# Reshaping a nanobody against a TPRKB-like protein

An arginine sits in a loop at one side of this binding site, offering a positive charge on a long, flexible arm. Nearby helices present isoleucine, leucine and valine side chains. The target is the EKC/KEOPS complex subunit TPRKB-like protein from Schistocerca, possibly a single domain of it, and the binder is a nanobody.

Target sequence: MFREELDQDSGYSIVLFLVENVRNTPELRKLVISGGLECCIVKPSLIVNPFQVVVAGNKAVISMGRGKMSTRNIYTEILYNLSPTKQISQSLIKFGIDDKEDRILVCVLEKCGEKKAEEVLEKIQGDECPIDQLSKFTDVMLVKKTYKINDSECYSSNILDSVVSRISTKEIVV

Starting nanobody: QVQLVESGGGLVQAGGSLRLSCAASGSDLSDFVMGWYRQAPGKQRELVAAITGVGITDYADSVKGRFTLSRDNAKNTVYLQMNSLKPEDTAVYYCNVVLFRGYWGQGTQVTVSS

The two are predicted to dock like this:
């Protein structure tokens, strides 16, 4: 599992893990809605590096602490923050999973001493992968299309920096 | 199990108004983004409006300025106020959780005559 501390004032850490050959995606989505599963489930094809999700997660916990979230659910907020656009429903559809997905990136927020990520993993029927295998699932051309990263930008910066820049500046862009 | 019941559809003349309701039961959906969708005959189901738990809305371009989405979290209910209705708004209207979409109710028929 990948683990990173978020904004010091939030008291949260973010945990990321990959699962492939998932057999119960419809059940997991129902559990999220019923409150039986505290996570967000992200399409790994749109994620180039764990840091991309860290930036979205950190933005979410900062917004929560300021009472300025665009959604009411912190995990919905992370999905929204991953998107380069302000169109809420399109962002959730794009970055969230549907019932047919069998490869998932799971994102869990934990406070000190919590083991919520392990509890979430126990409910997933599939094979956990090392997080360093994320690049096997990434669709780089889809990422470039989604974040509108052109060829000239690819010569001057790496794709992660371009993606993080779009996530960080979303509220400024009209 | 989450259940969503759409109501408030009917037959109206162009320029008229309808108010749709979506009552949820089986789970509190106040933390989730709720959406109204429509499906005209021979067309794919499309999202027309969405609302967050804090009341932030977005709309499809085809309905902006005519449709207003609201929610009452205490009643676990979402409302779609449809004004200045056009014949092209004729469809079956459905509500759902934007992140879920695994089940669809019966919907409510909206028919706009010219």
């Amino acid at each position: 599992m990948f683990r990173e501390e978020l904004d010091q004032d939030s008291g949260y850490s973010i945990v990321l893990f990959l699962v492939e050959n998932v057999r119960n995606t419809p059940e997991l989505r129902k559990l999220v809605i019923s409150g039986g599963l505290e996570c967000c489930i992200v399409k790994p094809s749109l994620i180039v590096n764990p840091f991309q999700v860290v930036v979205a997660g950190n933005k979410a916990v900062i917004s929560m602490g300021r009472g300025k979230m665009s959604t009411r659910n912190i995990y919905t907020e992370i999905l929204y923050n991953l998107s380069p656009t302000k169109q809420i429903s399109q962002s959730l559809i794009k970055f969230g999973i549907d019932d047919k997905e069998d490869r998932i990136l799971v994102c869990v927020l934990e406070k000190c001493g919590e083991k919520k990520a392990e509890e979430v993993l126990e409910k997933i029927q599939g094979d956990e992968c090392p997080i360093d295998q994320l690049s096997k699932f990434t669709d780089v051309m889809l990422v470039k299309k989604t974040y509108k990263i052109n060829d000239s930008e690819c010569y001057s910066s790496n794709i992660l920096d371009s993606v993080v820049s779009r996530i960080s500046t979303k509220e400024i862009v009209v | 199990q989450v259940q969503l019941v759409e109501s408030g559809g009917g037959l109206v003349q162009a320029g008229g108004s309808l108010r749709l309701s979506c009552a949820a039961s089986g789970s509190d959906l106040s933390d989730f983004v709720m959406g109204w969708y429509r499906q005209a005959p021979g067309k794919q189901r499309e999202l027309v409006a969405a609302i967050t738990g804090v009341g932030i809305t977005d709309y499809a371009d085809s309905v902006k300025g005519r449709f207003t989405l609201s929610r009452d979290n205490a009643k676990n209910t979402v409302y779609l106020q449809m004004n200045s209705l056009k014949p092209e708004d004729t469809a079956v209207y459905y509500c759902n959780v934007v992140l879920f979409r695994g089940y669809w109710g019966q919907g409510t028929q909206v028919t706009v005559s010219s």

Every structure here is predicted, and every effect comes from a computed assessment of the interface, not from measurement. Numbering is sequential along each chain and follows no antibody scheme.

At the start, the binder's CDR1 reaches target Arg72 and Ile33, CDR2 lies along target Ser70, Ile88 and Ser89, and CDR3 covers a helical patch including target Leu79, Leu92 and Ile93. Each round makes substitutions in the best design so far, called the reference.

## Round 1: Asp58→Glu/Leu99→Tyr

With Asp58→Glu in CDR2 and Leu99→Tyr in CDR3, the nanobody is expected to be a stronger binder. Glu58 keeps the aspartate's hydrogen bonds to the backbone of target Ile88 and Ser89, adds a bond to the Ser89 side chain, and packs against Gln87 and Ile88.

Leu99 lay against target Leu79 and Leu92, with its backbone bonded to Arg29. Tyr99 retains Leu79, reaches Ile41 and Gly96, and hydrogen-bonds to the Ile41 backbone. Longer reach may help at either position, but this round cannot divide the credit. The pair becomes the reference.

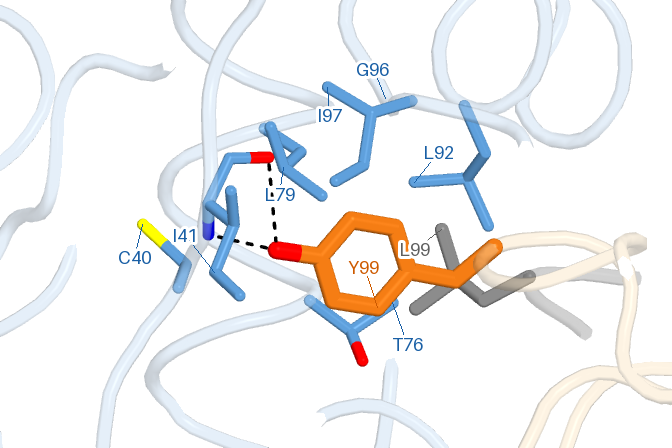
Leu99→Tyr near target Ile41, Leu79, Leu92 and Gly96, with the old side chain gray, the new one orange and target residues blue. In every panel, a dashed line is a polar contact in that particular model; the text goes by what most predictions agree on, which may be fewer bonds.

## Round 2: Glu58→Tyr

The calculation strongly disfavors Glu58→Tyr. No reliable placement emerges for the variant, so its contacts are unknown. A bulky, neutral ring probably cannot reproduce the carboxylate's hydrogen bonds to target Ile88 and Ser89. Glu58 stays.

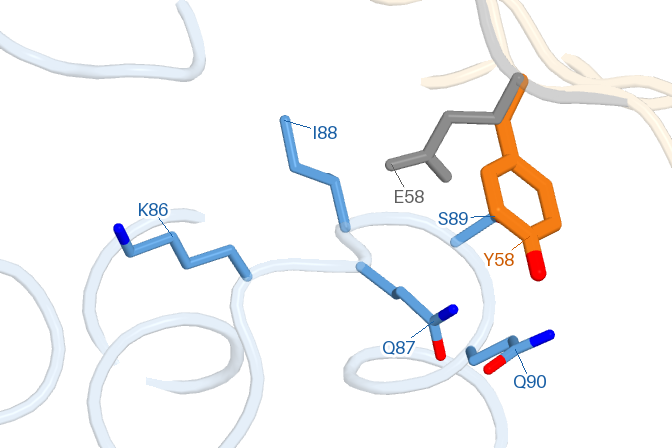
Glu58→Tyr laid onto the reference pose, beside target Gln87, Ile88 and Ser89.

## Round 3: Arg101→Ile

Arg101→Ile, in CDR3, comes out ahead in the prediction. The arginine packed on target Ile93 but also lay close to the positively charged Lys43. Isoleucine rests against target Ile33 instead. Binder Thr52 gains a hydrogen bond to the target's Ser70 backbone, while Val2 and Phe100 lose some packing.

Removing a like-charge repulsion while supplying nonpolar surface is a plausible explanation. Ile101 joins the reference.

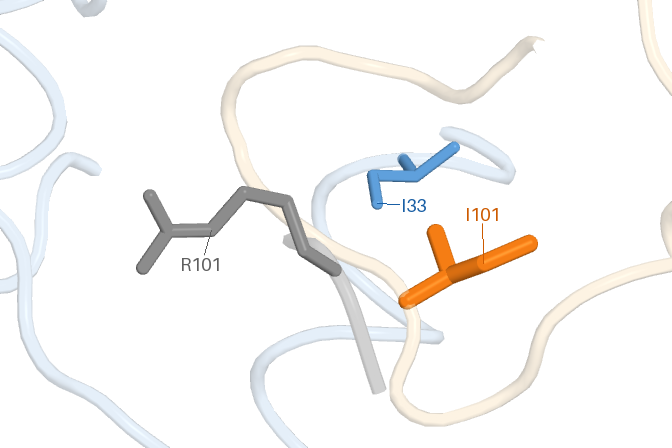
Arg101→Ile beside target Ile33, with the old binder laid onto the new pose.

## Round 4: Thr52→Phe/Glu58→Tyr

Combining Thr52→Phe and Glu58→Tyr in CDR2 leaves the design far behind in the prediction, with no trustworthy arrangement of the complex. In the reference, Thr52 bonds to the backbone of target Ser70 and packs on Ile88. Phenylalanine lacks its hydroxyl, but Tyr58 was already damaging alone, so Phe52 cannot be judged separately. Neither is kept.

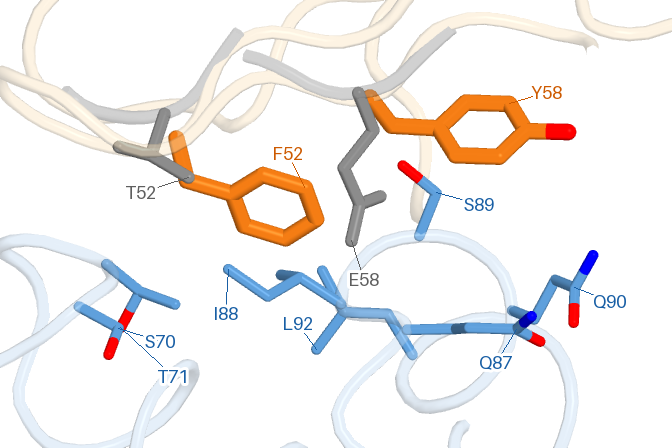
Thr52→Phe/Glu58→Tyr laid onto the reference pose, near target Ser70, Ile88 and Ser89.

## Round 5: Asp31→Asn/Val98→Thr

The Asp31→Asn/Val98→Thr variant is expected to be a much weaker binder and is set aside. Its position on the target is uncertain. Asp31, in CDR1, formed a salt bridge with target Arg72, and Val98, in CDR3, packed on target Ser89, Leu92 and Ile93. Both substitutions roughly preserve shape, but one removes a charge and the other brings a hydroxyl to a largely nonpolar contact. Either could be responsible.

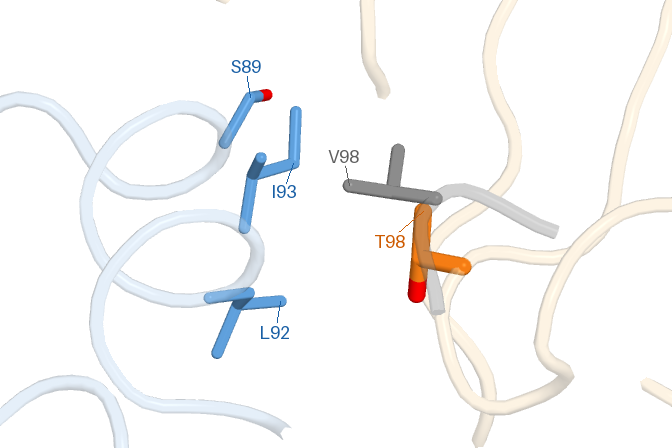
Val98→Thr laid onto the reference pose, facing target Ser89, Leu92 and Ile93.

## Round 6: Asp31→Thr/Tyr103→Val

Asp31→Thr/Tyr103→Val is heavily disfavored by the calculation, which finds no dependable complex. Threonine cannot form a salt bridge with target Arg72, and valine has much less reach than the CDR3 tyrosine that packed on target Lys30. The two effects cannot be separated, and the reference stands.

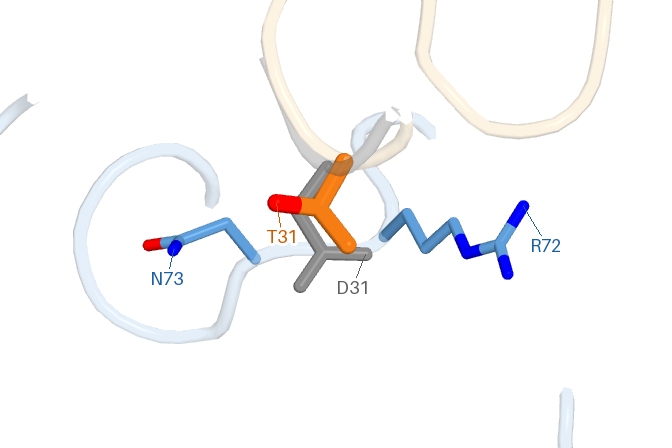
Asp31→Thr laid onto the reference pose, beside target Arg72 and Asn73.

## Round 7: Asp31→Asn

On its own, Asp31→Asn falls far behind in the prediction, again without a credible placement. Asparagine is nearly the size of aspartate and can still hydrogen-bond, which points to the charge facing target Arg72 as the important property. This substitution could account for round 5 by itself, leaving the effect of Thr98 unknown. Asp31 is retained.

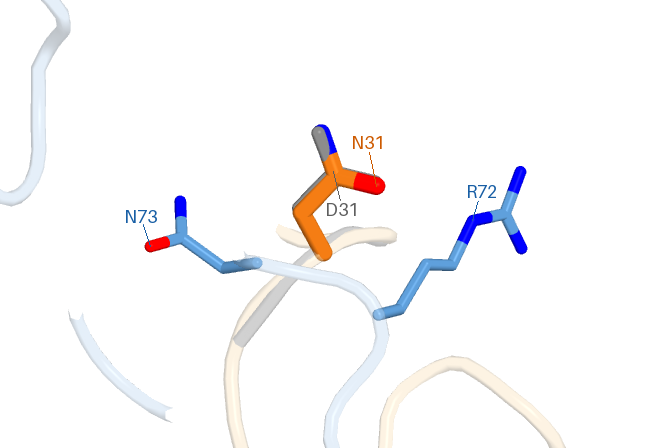
Asp31→Asn laid onto the reference pose, with target Arg72 and Asn73.

## Round 8: Thr52→Arg

Much weaker binding is expected from Thr52→Arg. The compact threonine fits between target Ser70 and Ile88, whereas the variant cannot be placed with confidence. Arginine may be too long for that space, and it adds positive charge near the loop bearing target Arg72. Thr52 remains.

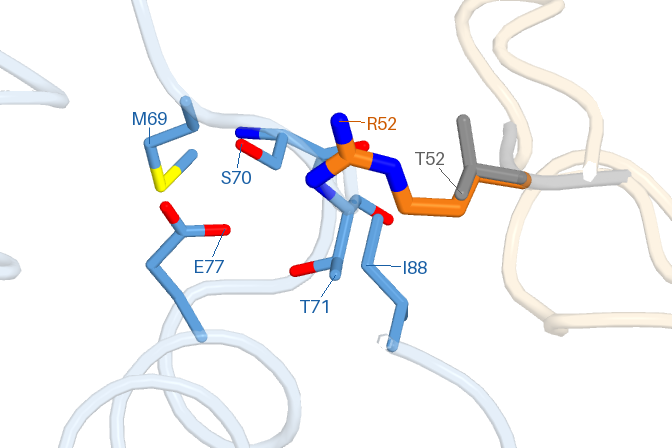
Thr52→Arg laid onto the reference pose, near target Ser70, Thr71, Glu77 and Ile88.

## Round 9: Tyr99→Asp

Tyr99→Asp comes out about level in the prediction. In the current reference, the tyrosine packs on target Val32 and Leu79. Aspartate instead hydrogen-bonds to target Thr76 and touches Leu92, while binder Thr52 loses its bond to Ser70 and Ile101 its contact with Ile33.

The new polar contact may offset those losses, suggesting that this position accepts quite different chemistries. With no gain, Tyr99 stays.

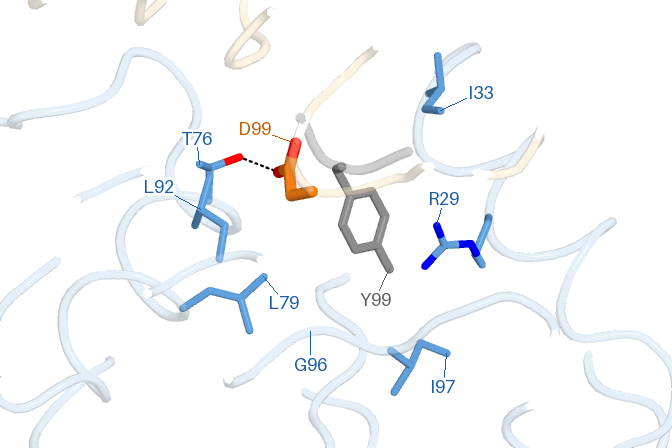
Tyr99→Asp among target Thr76, Leu79 and Leu92.

## Round 10: Gly53→Ile

Gly53→Ile, in CDR2, is strongly disfavored by the calculation and is dropped. Glycine only grazes target Thr71 and Arg72, which can look like room to fill, yet the isoleucine variant has no convincing bound arrangement. The branched side chain may crowd the target loop, or CDR2 may need a backbone shape that glycine adopts more easily.

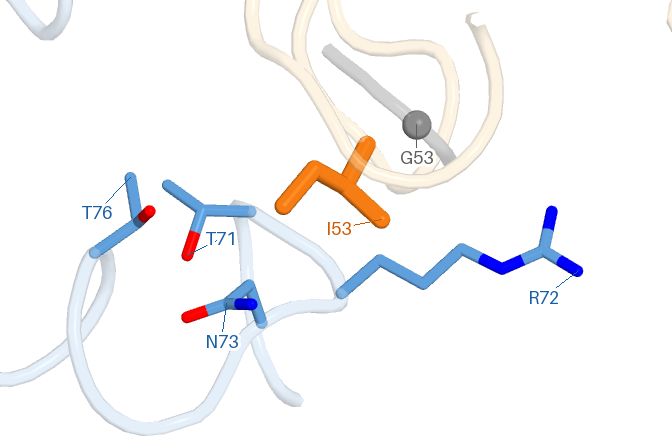
Gly53→Ile laid onto the reference pose, next to target Thr71, Arg72 and Asn73.

## Round 11: Asp31→Tyr

With Asp31→Tyr, the design is expected to be a far weaker binder. The salt bridge to target Arg72 disappears and the nanobody shifts, leaving the tyrosine just brushing target Asp161. Binder Glu58 also loses its packing on Gln87, and Ile101 leaves Ile33. An aromatic ring can stack against arginine, but here it appears to be no replacement for the charge. The reference is unchanged.

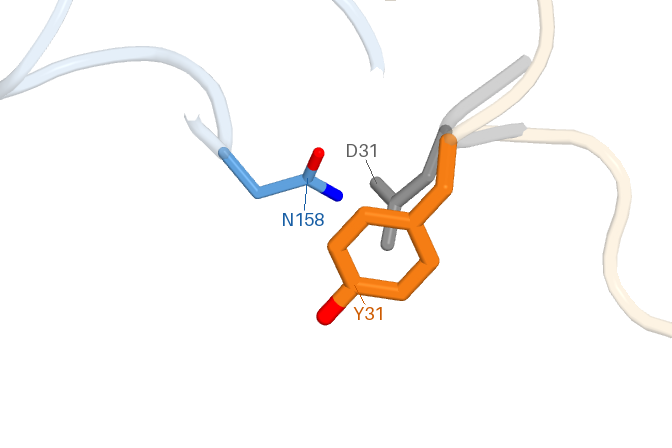
Asp31→Tyr with target Asn158, the old binder laid onto the new pose.

## Round 12: Val33→Ala/Gly53→Ser

The prediction puts Val33→Ala/Gly53→Ser far behind and leaves its placement unresolved. Alanine trims the CDR1 side chain that packed on target Leu92, while serine adds one close to target Thr71 and Arg72. Lost packing, crowding or both could explain the result. Neither substitution is carried forward.

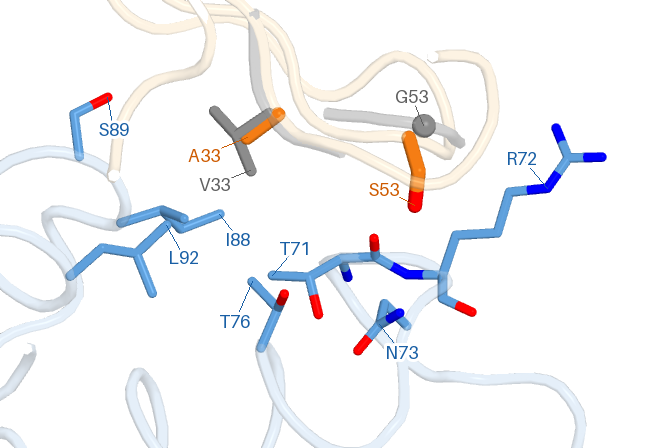
Val33→Ala/Gly53→Ser laid onto the reference pose, near target Thr71, Arg72 and Leu92.

## Round 13: Glu58→Asp

The reversion Glu58→Asp is strongly disfavored by the calculation. Aspartate keeps the charge and the hydrogen bonds to target Ile88 and Ser89, but loses the packing on Gln87 and Ile88. Glutamate's extra methylene seems to matter, although this modest change in contacts does not fully explain so large a drop. The result suggests that Glu58 contributed to the gain in round 1, and it stays.

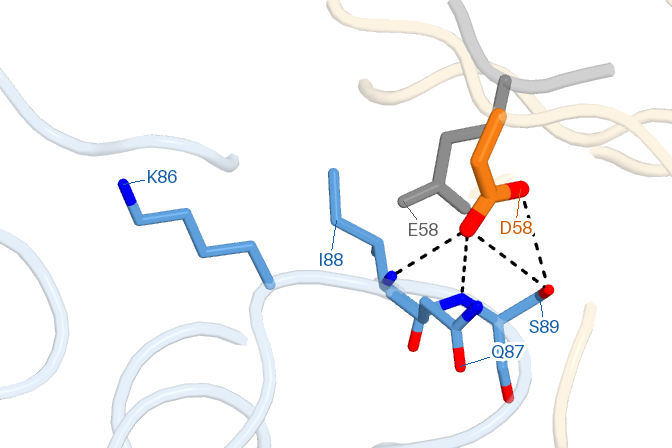
Glu58→Asp beside target Gln87, Ile88 and Ser89.

## Round 14: Ile56→Phe

Ile56→Phe, in CDR2, is expected to give a weaker binder. Both side chains pack on target Ser70, so the ring finds no new partner. Binder Phe32 gains contact with target Val32, but Thr52 loses its bond to Ser70 and Ile101 its packing on Ile33. The bulkier residue may nudge the interface out of alignment. Ile56 is kept.

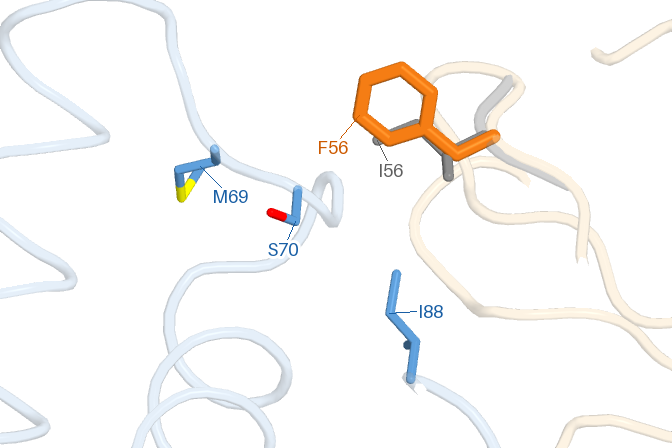
Ile56→Phe near target Met69, Ser70 and Ile88.

## Round 15: Asp31→Val

Asp31→Val trails far behind in the prediction, with no reliable model of the complex. Valine might touch the hydrocarbon stem of target Arg72, but it cannot pair with the charged tip. Amide, aromatic and aliphatic replacements have each fared badly alone, consistent with a need for the salt bridge. Asp31 stays.

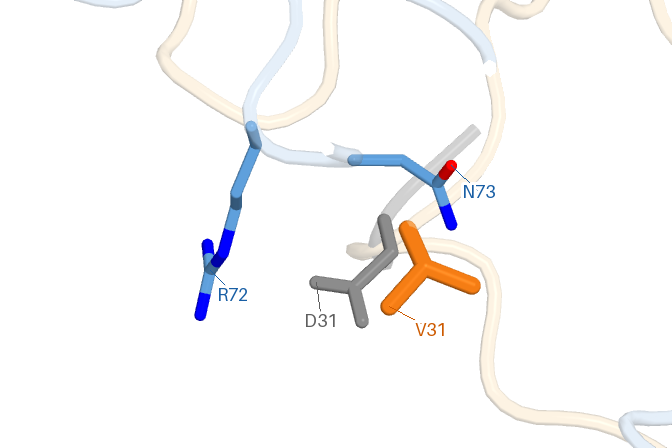
Asp31→Val laid onto the reference pose, facing target Arg72 and Asn73.

## Round 16: Phe32→Val/Val98→Leu

The calculation heavily disfavors Phe32→Val/Val98→Leu and cannot settle on a placement. One substitution shrinks the CDR1 residue lying on target Ile33, and the other enlarges the CDR3 residue against target Ser89, Leu92 and Ile93. Both remain hydrophobic, so shape is the likely problem, though it is unclear at which position. The pair is discarded.

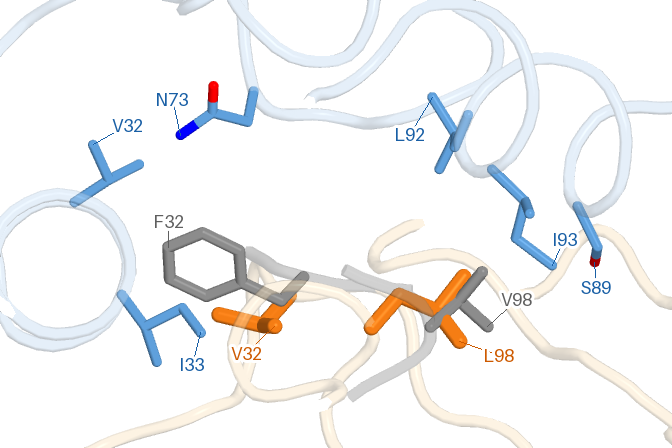
Phe32→Val/Val98→Leu laid onto the reference pose, near target Ile33, Ser89, Leu92 and Ile93.

## Round 17: Phe100→Leu

Phe100→Leu, in CDR3, is favored by the calculation. Phenylalanine packed on target Arg29 and bonded to it through the binder's backbone. Leucine instead settles against target Val32 and Ile33, and the backbone bond to Arg29 passes to Ile101, which gives up its Ile33 contact. Binder Val2 regains target Ile33, and Tyr99 packs on Leu92.

The smaller side chain seems to let the loop seat better against the nonpolar patch. Leu100 enters the reference.

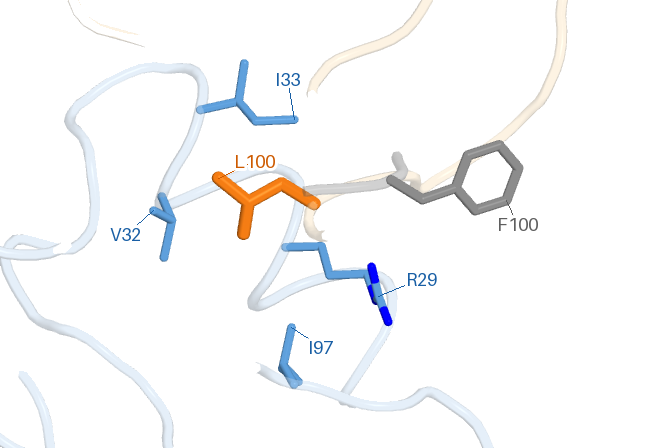
Phe100→Leu among target Arg29, Val32, Ile33 and Ile97.

## The resulting design

The best design overall carries Asp58→Glu/Leu99→Tyr/Phe100→Leu/Arg101→Ile. It is expected to be a much stronger binder than the starting nanobody, and its interface is predicted with confidence.

Final nanobody: QVQLVESGGGLVQAGGSLRLSCAASGSDLSDFVMGWYRQAPGKQRELVAAITGVGITEYADSVKGRFTLSRDNAKNTVYLQMNSLKPEDTAVYYCNVVYLIGYWGQGTQVTVSS

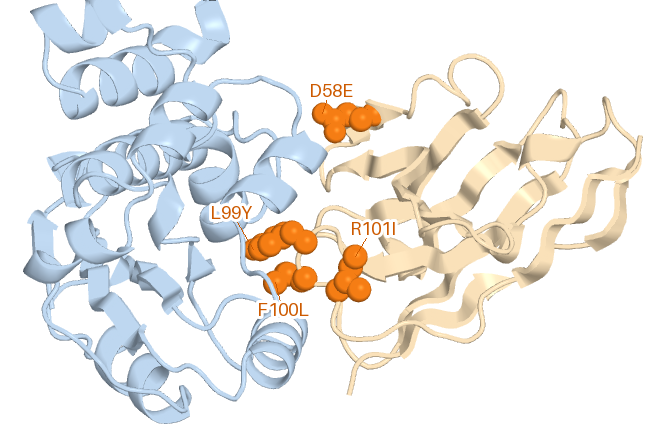
The whole final complex, with the target pale blue, the binder pale orange and side chains that differ from the start as orange spheres.

## What the target asks of a binder

The predictions favor two acidic anchors on the binder. Asp31 pairs with target Arg72, and Glu58 combines hydrogen bonds and packing along target Gln87, Ile88 and Ser89. Neutral residues at position 31 are best avoided, as are the shorter aspartate and bulkier tyrosine at 58.

Between these anchors, the calculation prefers a compact CDR2, with threonine over arginine at 52, glycine over isoleucine at 53 and isoleucine over phenylalanine at 56.

In CDR3, it favors aliphatic side chains: Leu100 against target Val32 and Ile33, and isoleucine at 101, where arginine approaches positive charges on the target. Position 99 is more tolerant. Tyrosine there covers target Leu79, Leu92, Ile93, Gly96 and Ile97 in the final model, but aspartate did about as well when tried.

Binder Phe32, Val33 and Val98 supply further nonpolar packing on target Ile33, Leu92 and Ile93. They were changed only alongside other residues, so keeping them is prudent, though the predictions do not establish their individual importance.